# Shaping a minibinder against a Strongyloidea peptidase M13 domain

The target is a peptidase M13 N-terminal domain-containing protein from Strongyloidea, possibly just one domain of it.

Target sequence: MGIARRDYGADSFFQIYIYADAKNTTRNTLFVDQASLSLGRGARDYYLNVSMFTNHMNAYKKYFLEVVKILVEDAKIARSVDSIETSIDAVIVFEKKLAKIIVPEDERRNSTRLYNKKVIADLYHFMDDIDWIAYFRLIAPSEMVDMFDNGTEIIVAEIDFLQKVMLL

Starting minibinder: RRFSPFDYQVLRIAAERSSFFQRRIAEAILRGDPRRAELLRHASRLLARVLLAFLLPGGDEDERVRDAEKVHRRFMERVDRPLRR

Predicted structure:
């Protein structure tokens, strides 16, 4: 049985979280997994089938824009509405690109593909744009910072996604 | 090296967001409030995209980080405010 999931940022390209090891439920391990979409894992088709889900995506953009406008006003940031909308459009385009390479949840039943035991050093071989040790030390709880080195064991899910997202 | 000073600031902001929401999600679960936990998960995902909108390429890197931090702070303050009764 899984324990409550702890997410450690970087949602734009991939997820890092701590979760129970499926093959050793007495310990927690770092997972590197595919990115999530802002509208959630059930909304992948909204991003991909634009003709069918135009109203959903328009409502999402409107909501996104309203939130940003409120925050910009609160923070007294000097940004035009047009500049904000342009940035939001770019983010949604990025999310559509993510949706194209995200493995749908109904295809994530193969536990072997979801459970690839690796070490941190292995990440440098297929996701080499990132200084992984620096990143893990940045996001770790303070009591765990010294536990991360290139030999630290991790579980990688959706390796194909992770390779593709580095190409975006 | 793959990380510039700007990249470290982006990752630091992302880590702060994750820590903030993870603690509050855990608290909501302990209180037996799964609806609040789900709203917090949604809020966390939305904030990640809001921050990305301010961190996209184009313009001064220090200003982008500063604006992203300001927006992040205001978002967290709104999550922490007492719920309306």
């Amino acid at each position: 049985m899984g324990i409550a999931r702890r997410d450690y940022g970087a949602d734009s390209f991939f997820q890092i979280y701590i979760y129970a090891d499926a093959k050793n439920t007495t310990r927690n391990t770092l997972f590197v997994d595919q990115a999530s979409l802002s509208l959630g894992r059930g909304a992948r088709d909204y991003y991909l089938n634009v003709s069918m889900f135009t109203n959903h995506m328009n409502a999402y953009k409107k909501y996104f824009l309203e939130v940003v406008k409120i925050l910009v006003e609160d923070a007294k940031i000097a940004r035009s509405v047009d500049s904000i909308e342009t940035s939001i459009d770019a983010v949604i385009v990025f999310e559509k690109k993510l949706a194209k390479i995200i493995v749908p949840e109904d295809e994530r039943r193969n536990s072997t593909r979801l459970y690839n035991k690796k070490v941190i050093a292995d990440l440098y071989h297929f996701m080499d744009d990132i200084d992984w040790i620096a990143y893990f030390r940045l996001i770790a709880p303070s009591e765990m910072v010294d536990m991360f080195d290139n030999g630290t064991e991790i579980i990688v899910a959706e390796i194909d996604f992770l390779q593709k997202v580095m190409l975006l | 090296r793959r990380f510039s000073p700007f990249d470290y600031q982006v990752l630091r902001i992302a880590a702060e967001r994750s820590s903030f929401f993870q603690r509050r999600i855990a608290e909501a679960i302990l209180r037996g409030d799964p609806r609040r936990a789900e709203l917090l998960r949604h809020a966390s995902r939305l904030l990640a995209r809001v921050l990305l909108a301010f961190l996209l390429p184009g313009g001064d890197e220090d200003e982008r980080v500063r604006d992203a931090e300001k927006v992040h702070r205001r978002f967290m303050e709104r999550v922490d405010r007492p719920l309306r009764r």

Every structure and binding effect here is a computer prediction, with nothing measured.

## Helix 3 and the end of helix 2

The first step changes the binder's Arg2 to Pro, Phe75 to Leu and Arg78 to Val. Once these are in the sequence, predicted affinity is far lower. Arg2 has no lasting contact to lose, but on helix 3 Phe75 rests against target Leu71 and Arg78 forms a salt bridge with target Asp74. Valine cannot make that bridge. The variant cannot be placed reliably, so its contacts are unknown, and the starting sequence remains the working design.

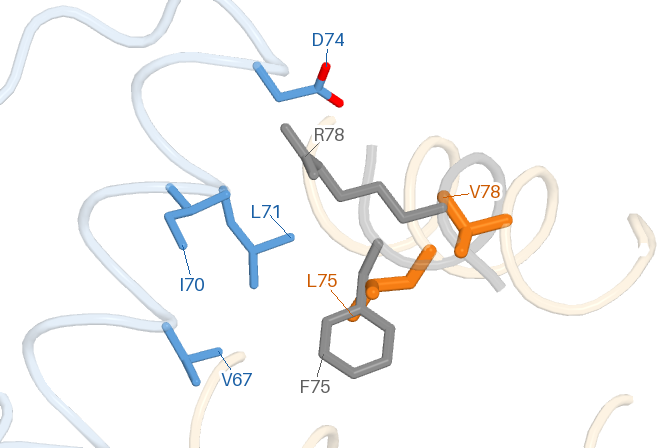
Phe75 to Leu and Arg78 to Val near target Val67, Ile70, Leu71 and Asp74, with old side chains gray, new ones orange and target residues blue. Only one of the repeated predictions is pictured each time, with dashes for its possible hydrogen bonds; the text counts only contacts that most of the models share.

With Phe54 to Lys and Phe75 to Met, the modelled grip on the target loosens sharply. Phe54, late in helix 2, covers target Val68 and Val72. Lysine would bring a charge to those greasy side chains, a plausible cost, though again no dependable binding arrangement emerges to confirm it.

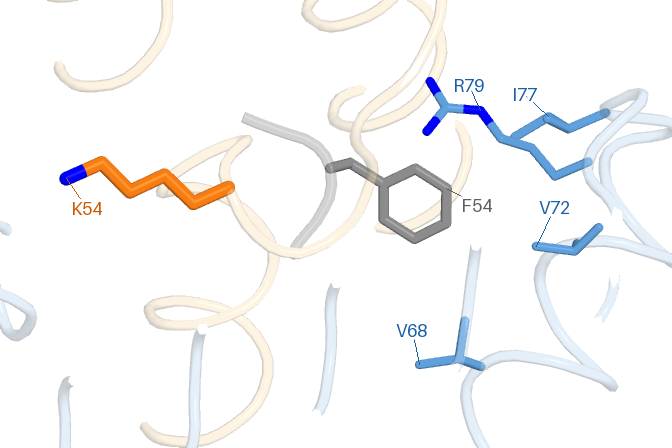
Phe54 to Lys, laid onto the earlier design's pose, with target Val68, Val72, Ile77 and Arg79.

When Leu56 to Ile and Arg78 to Leu enter the working design, predicted binding is weakened. In the loop after helix 2, residue 56 trades target Ser87 for Val91 and Phe94, reasonable company for isoleucine. Leu78, however, gives up the bridge to target Asp74 and only grazes Leu71, while binder Arg74 loses its hydrogen bond to the Asp74 backbone. Those polar losses may outweigh the new packing.

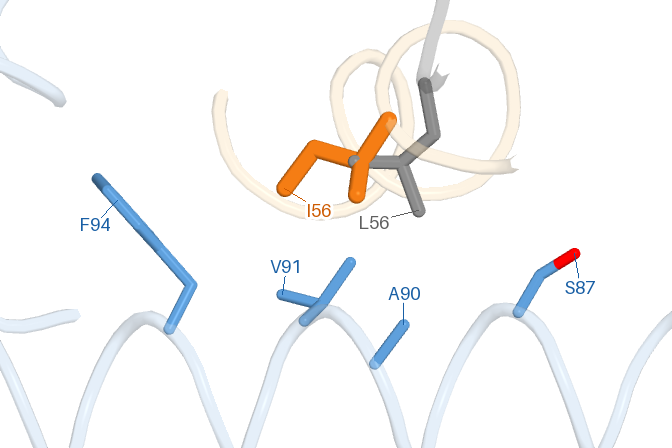
Leu56 to Ile beside target Ser87, Ala90, Val91 and Phe94.

## The middle of helix 2

Once Tyr8 to Leu, Arg49 to Phe and Phe75 to Gln are in, computed affinity falls steeply. Arg49 lies along target Phe64 and Val91, hydrogen-bonds to the Ser36 backbone and pairs with Glu95. Phe49 reaches further, to target Leu37, Phe94 and Leu98 among others, but makes neither polar interaction, and a ring pressed against a glutamate may be costly. Gln75 still meets target Leu71, and Leu8 loses an already faint contact. The working design stays as it is.

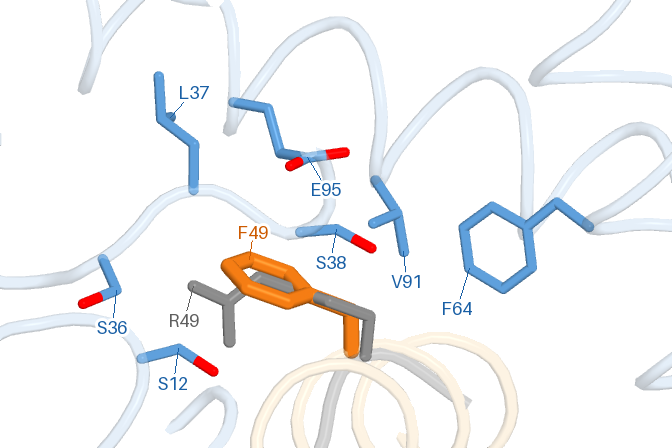
Arg49 to Phe among target Ser12, Ser36, Leu37, Ser38, Phe64, Val91 and Glu95.

The next variant carries Gln22 to Ser, Arg45 to Ala and Arg74 to Gly, and its predicted grip is much looser. Each original side chain hydrogen-bonds to the target's backbone: Gln22 at Arg6, Arg45 at Ser38 and Arg74 at Asp74. The short replacements only skim the surface, and glycine may also destabilize helix 3. The losses come together, so none can be singled out.

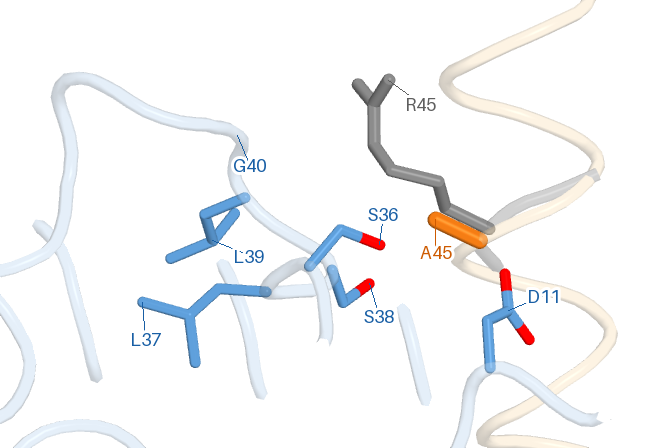
Arg45 to Ala near target Asp11 and the loop from Ser36 to Gly40.

Introducing Ala48 to Asn, Asp67 to Ile and Phe75 to Met greatly weakens modelled binding. Ala48 sits against target Asp11, and Asn48 now hydrogen-bonds to both Asp11 and Ser12. Ile67 keeps the contact with target Ile77, but Met75 hardly reaches Leu71, and binder Leu52 leaves target Val91. The contacts offer no clear cause for so large a drop, and the new hydrogen bonds do not rescue the variant.

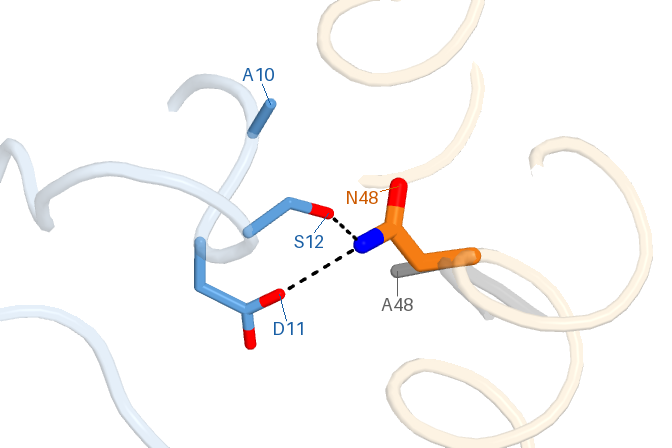
Ala48 to Asn beside target Ala10, Asp11 and Ser12.

## Helix 1 and the flanking contacts

With Leu11 to Met, Ala15 to Phe and Lys70 to Met in place, affinity is expected to be far lower. On helix 1, Leu11 nestles against target Tyr135 and Leu138, and Ala15 against Ile139. Met11 keeps Tyr135 but swaps Leu138 for Ala10 and Phe14, while Phe15 adds target Tyr8. Binder Phe3 slips off target Asp131 and Tyr135, and Met70 moves from target Ile77 to Ala75. My reading is that helix 1 has little room for longer side chains here.

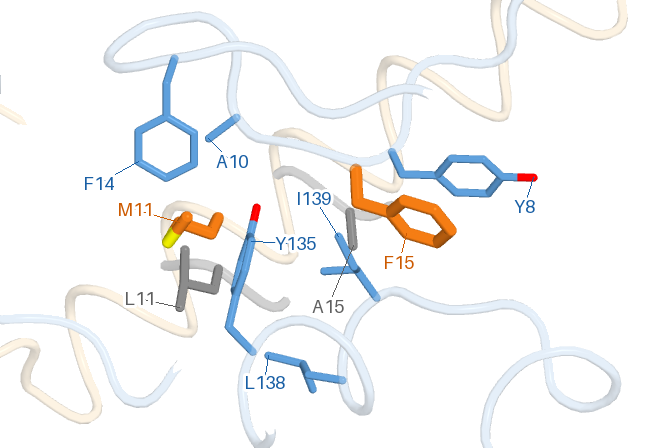
Leu11 to Met and Ala15 to Phe with target Tyr8, Ala10, Phe14, Tyr135, Leu138 and Ile139.

For the variant with Ala53 to Ser, Asp67 to Gln and Arg74 to Leu, the computed grip loosens. Ser53 touches target Phe64 and Ser87 but lacks the hydrogen bond that the Ala53 backbone makes to Ser87. Leu74 stays against target Asp74 and Ala75 and adds Leu71, yet cannot donate arginine's hydrogen bond. Gln67 keeps target Ile77. Packing seems a poor substitute for these polar links, and the changes are dropped.

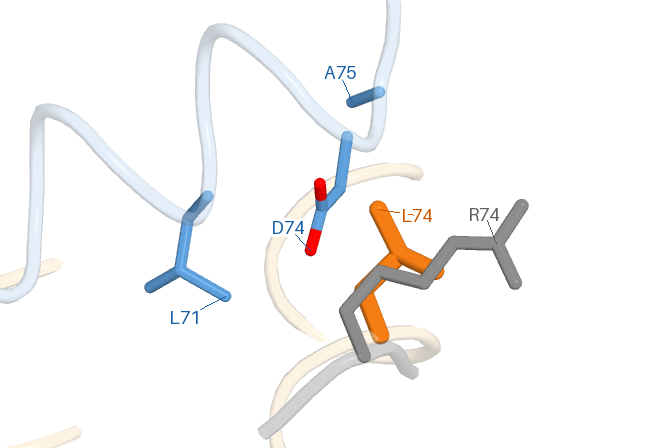
Arg74 to Leu against target Leu71, Asp74 and Ala75.

When Phe3 to Met, Tyr8 to Ile and Arg49 to Ala are introduced, predicted binding is essentially unchanged. Of Phe3's patch, target Ile130, Asp131, Ala134 and Tyr135, methionine retains only Asp131, and Ile8 makes no lasting contact. Ala49 keeps target Phe64 but loses the bonds to Ser36 and Glu95. The contacts do not explain this tolerance, but Arg49 appears dispensable, so the Phe49 variant probably suffers from more than a missing salt bridge. Nothing is carried forward.

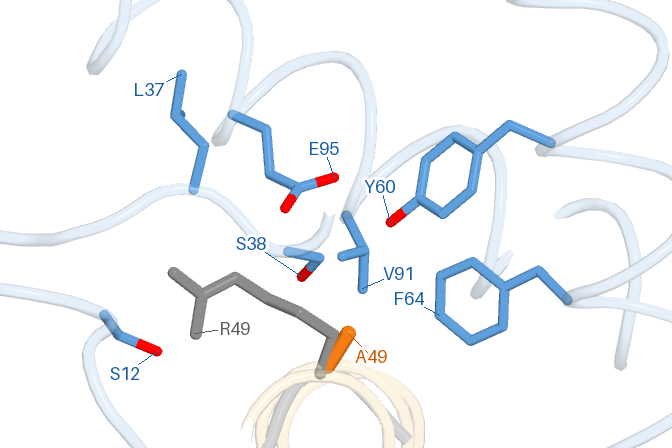
Arg49 to Ala among target Ser12, Leu37, Ser38, Tyr60, Phe64, Val91 and Glu95.

Once Leu11 to Ala and Ala14 to Gly are in the sequence, predicted affinity is higher. Ala11 still reaches target Tyr135 and Leu138, and residue 14 merely shifts a light touch from target Gly9 to Asp11. Smaller residues may let helix 1 settle more comfortably, which fits the result with Met11 and Phe15, although the contacts show no obvious gain and neither change is tested alone. Both join the working design.

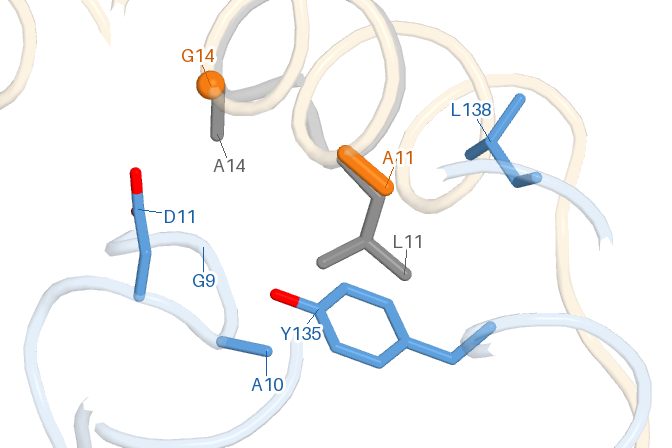
Leu11 to Ala and Ala14 to Gly with target Gly9, Ala10, Asp11, Tyr135 and Leu138.

## Along the target helix from Tyr60 to Ala75

With Ser4 to Gln, Phe54 to Asn and Arg74 to Phe, the modelled grip loosens drastically. No trustworthy placement results, so we can reason only from what is removed. Ser4 has no stable partner, but Asn54 would offer a polar amide to target Val68 and Val72, and Phe74 could not hydrogen-bond to the target's Asp74 backbone. Both echo earlier losses at these positions.

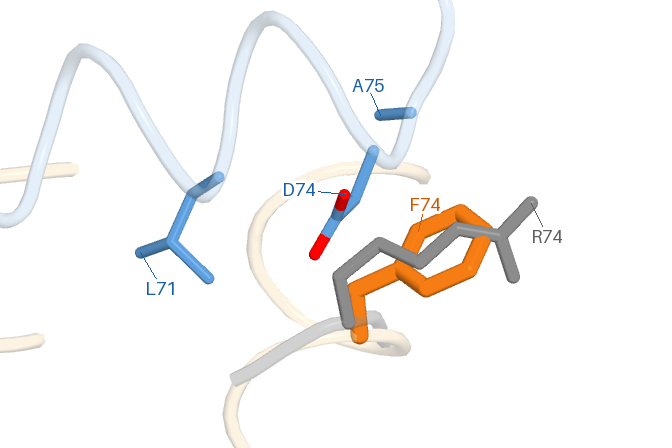
Arg74 to Phe near target Leu71, Asp74 and Ala75.

Adding Arg49 to Tyr and Phe54 to Trp to the working design weakens predicted binding greatly. Tyr49 lies against target Phe64, Val91, Phe94 and Glu95, without arginine's hydrogen bond or salt bridge. Trp54 keeps target Val68 and Val72 and also meets Arg79. The binder shifts on the target, suggesting that one or both rings are too bulky to fit in place, and neither is kept.

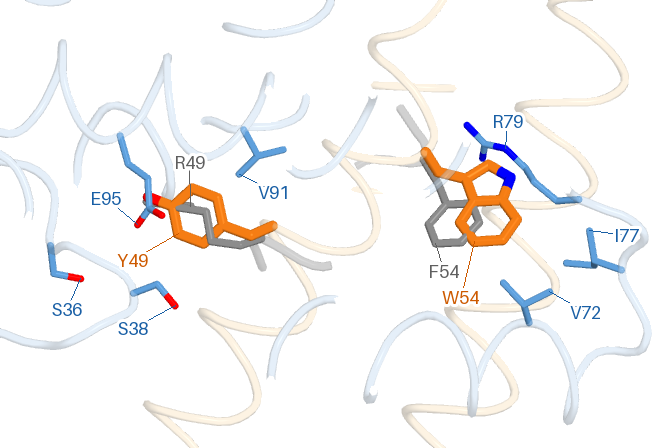
Arg49 to Tyr and Phe54 to Trp with target Ser36, Ser38, Val72, Ile77, Arg79, Val91 and Glu95.

Once Ser18 to Arg, Ser19 to Ala and Leu46 to Phe are in, computed affinity rises. On helix 2, Leu46 contacts target Tyr63 and Val67, and phenylalanine extends this to Tyr60 and Phe64, a ring among rings. Ser18 has no lasting partner in the working design, whereas Arg18 forms a salt bridge with target Asp11. Residue 19 stays out of contact. Binder Asp67 also gains a bridge to target Arg79, although binder His42 and Arg45 lose their hydrogen bonds to target Tyr63 and Ser38. Phe46 and Arg18 are both plausible contributors, and all three changes enter the working design.

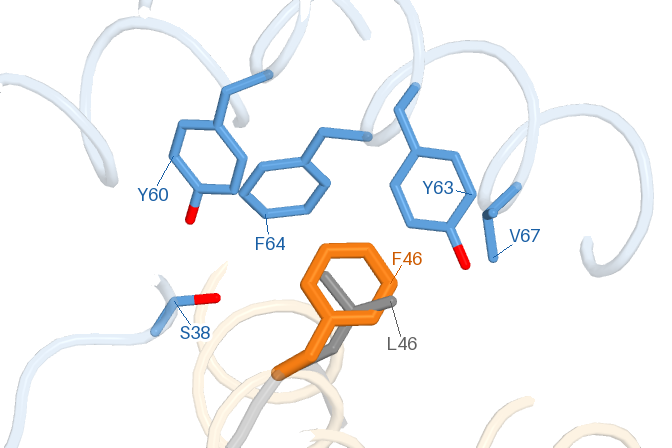
Leu46 to Phe among target Ser38, Tyr60, Tyr63, Phe64 and Val67.

## Around target Arg79, Ser87 and Glu95

The predicted grip of the variant with Phe54 to Met, Lys70 to Asp and Phe75 to Met neither tightens nor loosens. Met54 gives up target Val68 but holds Val72 and Arg79, adds Ile77 and makes a backbone hydrogen bond to Arg79. A flexible hydrophobic chain apparently serves here. Asp70 only brushes target Ala75 and Ile77, as Met75 does Leu71, so Met75 alone is unlikely to explain the earlier drops that include it. The working design stands.

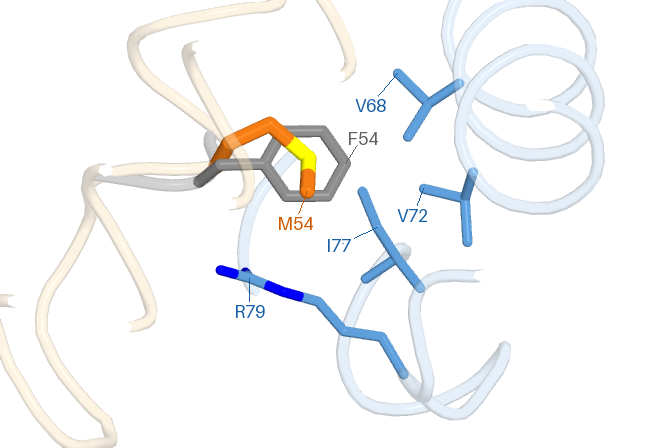
Phe54 to Met beside target Val68, Val72, Ile77 and Arg79.

When Arg49 to Glu and Asp67 to Thr are introduced, binding is predicted to be much weaker. Glu49 still lies along target Phe64 and Val91, but puts a negative charge next to Glu95. Thr67 keeps target Ile77 and loses the bridge to Arg79. Since alanine is tolerated at 49, repulsion is a likelier cost there than the absence of arginine, with the lost bridge at 67 perhaps adding to it.

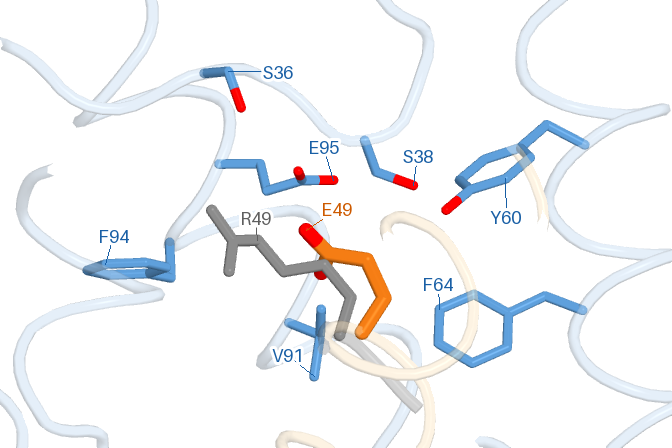
Arg49 to Glu among target Ser36, Ser38, Tyr60, Phe64, Val91, Phe94 and Glu95.

With Tyr8 to Ile and Leu56 to Gly in the sequence, expected affinity is about the same. Ile8 touches target Leu138 as the tyrosine does. Leu56 rests on target Tyr8 and Ser87, while glycine only skims Asp7 and Tyr8. Neither original side chain seems essential, and the changes are not adopted.

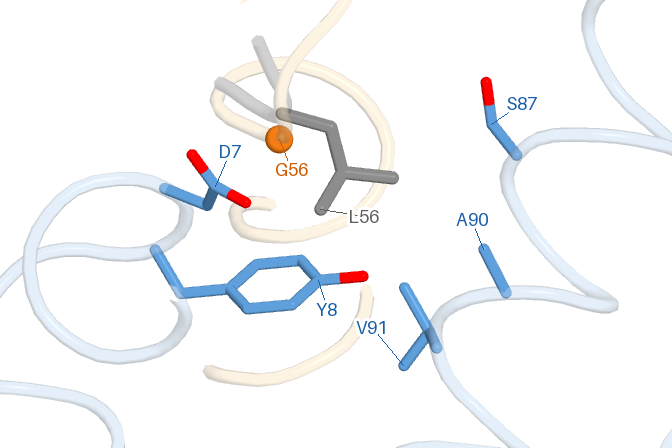
Leu56 to Gly near target Asp7, Tyr8, Ser87, Ala90 and Val91.

## What the target asks of a binder

The best design overall carries Leu11 to Ala, Ala14 to Gly, Ser18 to Arg, Ser19 to Ala and Leu46 to Phe. It is predicted to bind better than the start, with a confidently modelled interface.

Final sequence: RRFSPFDYQVARIGAERRAFFQRRIAEAILRGDPRRAELLRHASRFLARVLLAFLLPGGDEDERVRDAEKVHRRFMERVDRPLRR

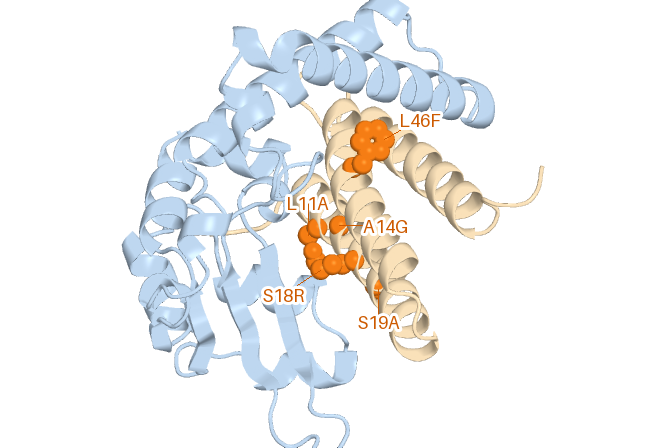
The whole final complex, with the target pale blue, the binder pale orange and side chains that differ from the start as orange spheres.

The predictions favor a hydrophobic face on binder helix 2, with Phe46 among target Tyr60, Tyr63 and Phe64, the unvaried Val50 and Leu52 nearby, and phenylalanine or methionine at 54 over target Val72. On helix 1 they favor small residues at 11, 14 and 15, and arginine at 18 joining Arg17 at target Asp11. On helix 3 they favor keeping Asp67 opposite target Arg79, and Arg74 and Arg78 at target Asp74. Binder position 49 accepts arginine or alanine, and positions 3, 8, 56, 70 and 75 show some latitude.

The modelled results argue against aromatic or acidic residues at 49, lysine, asparagine or tryptophan at 54, added bulk at 11 and 15, and trading hydrogen bonds for extra packing. Because every step combines changes, each of these preferences remains an inference.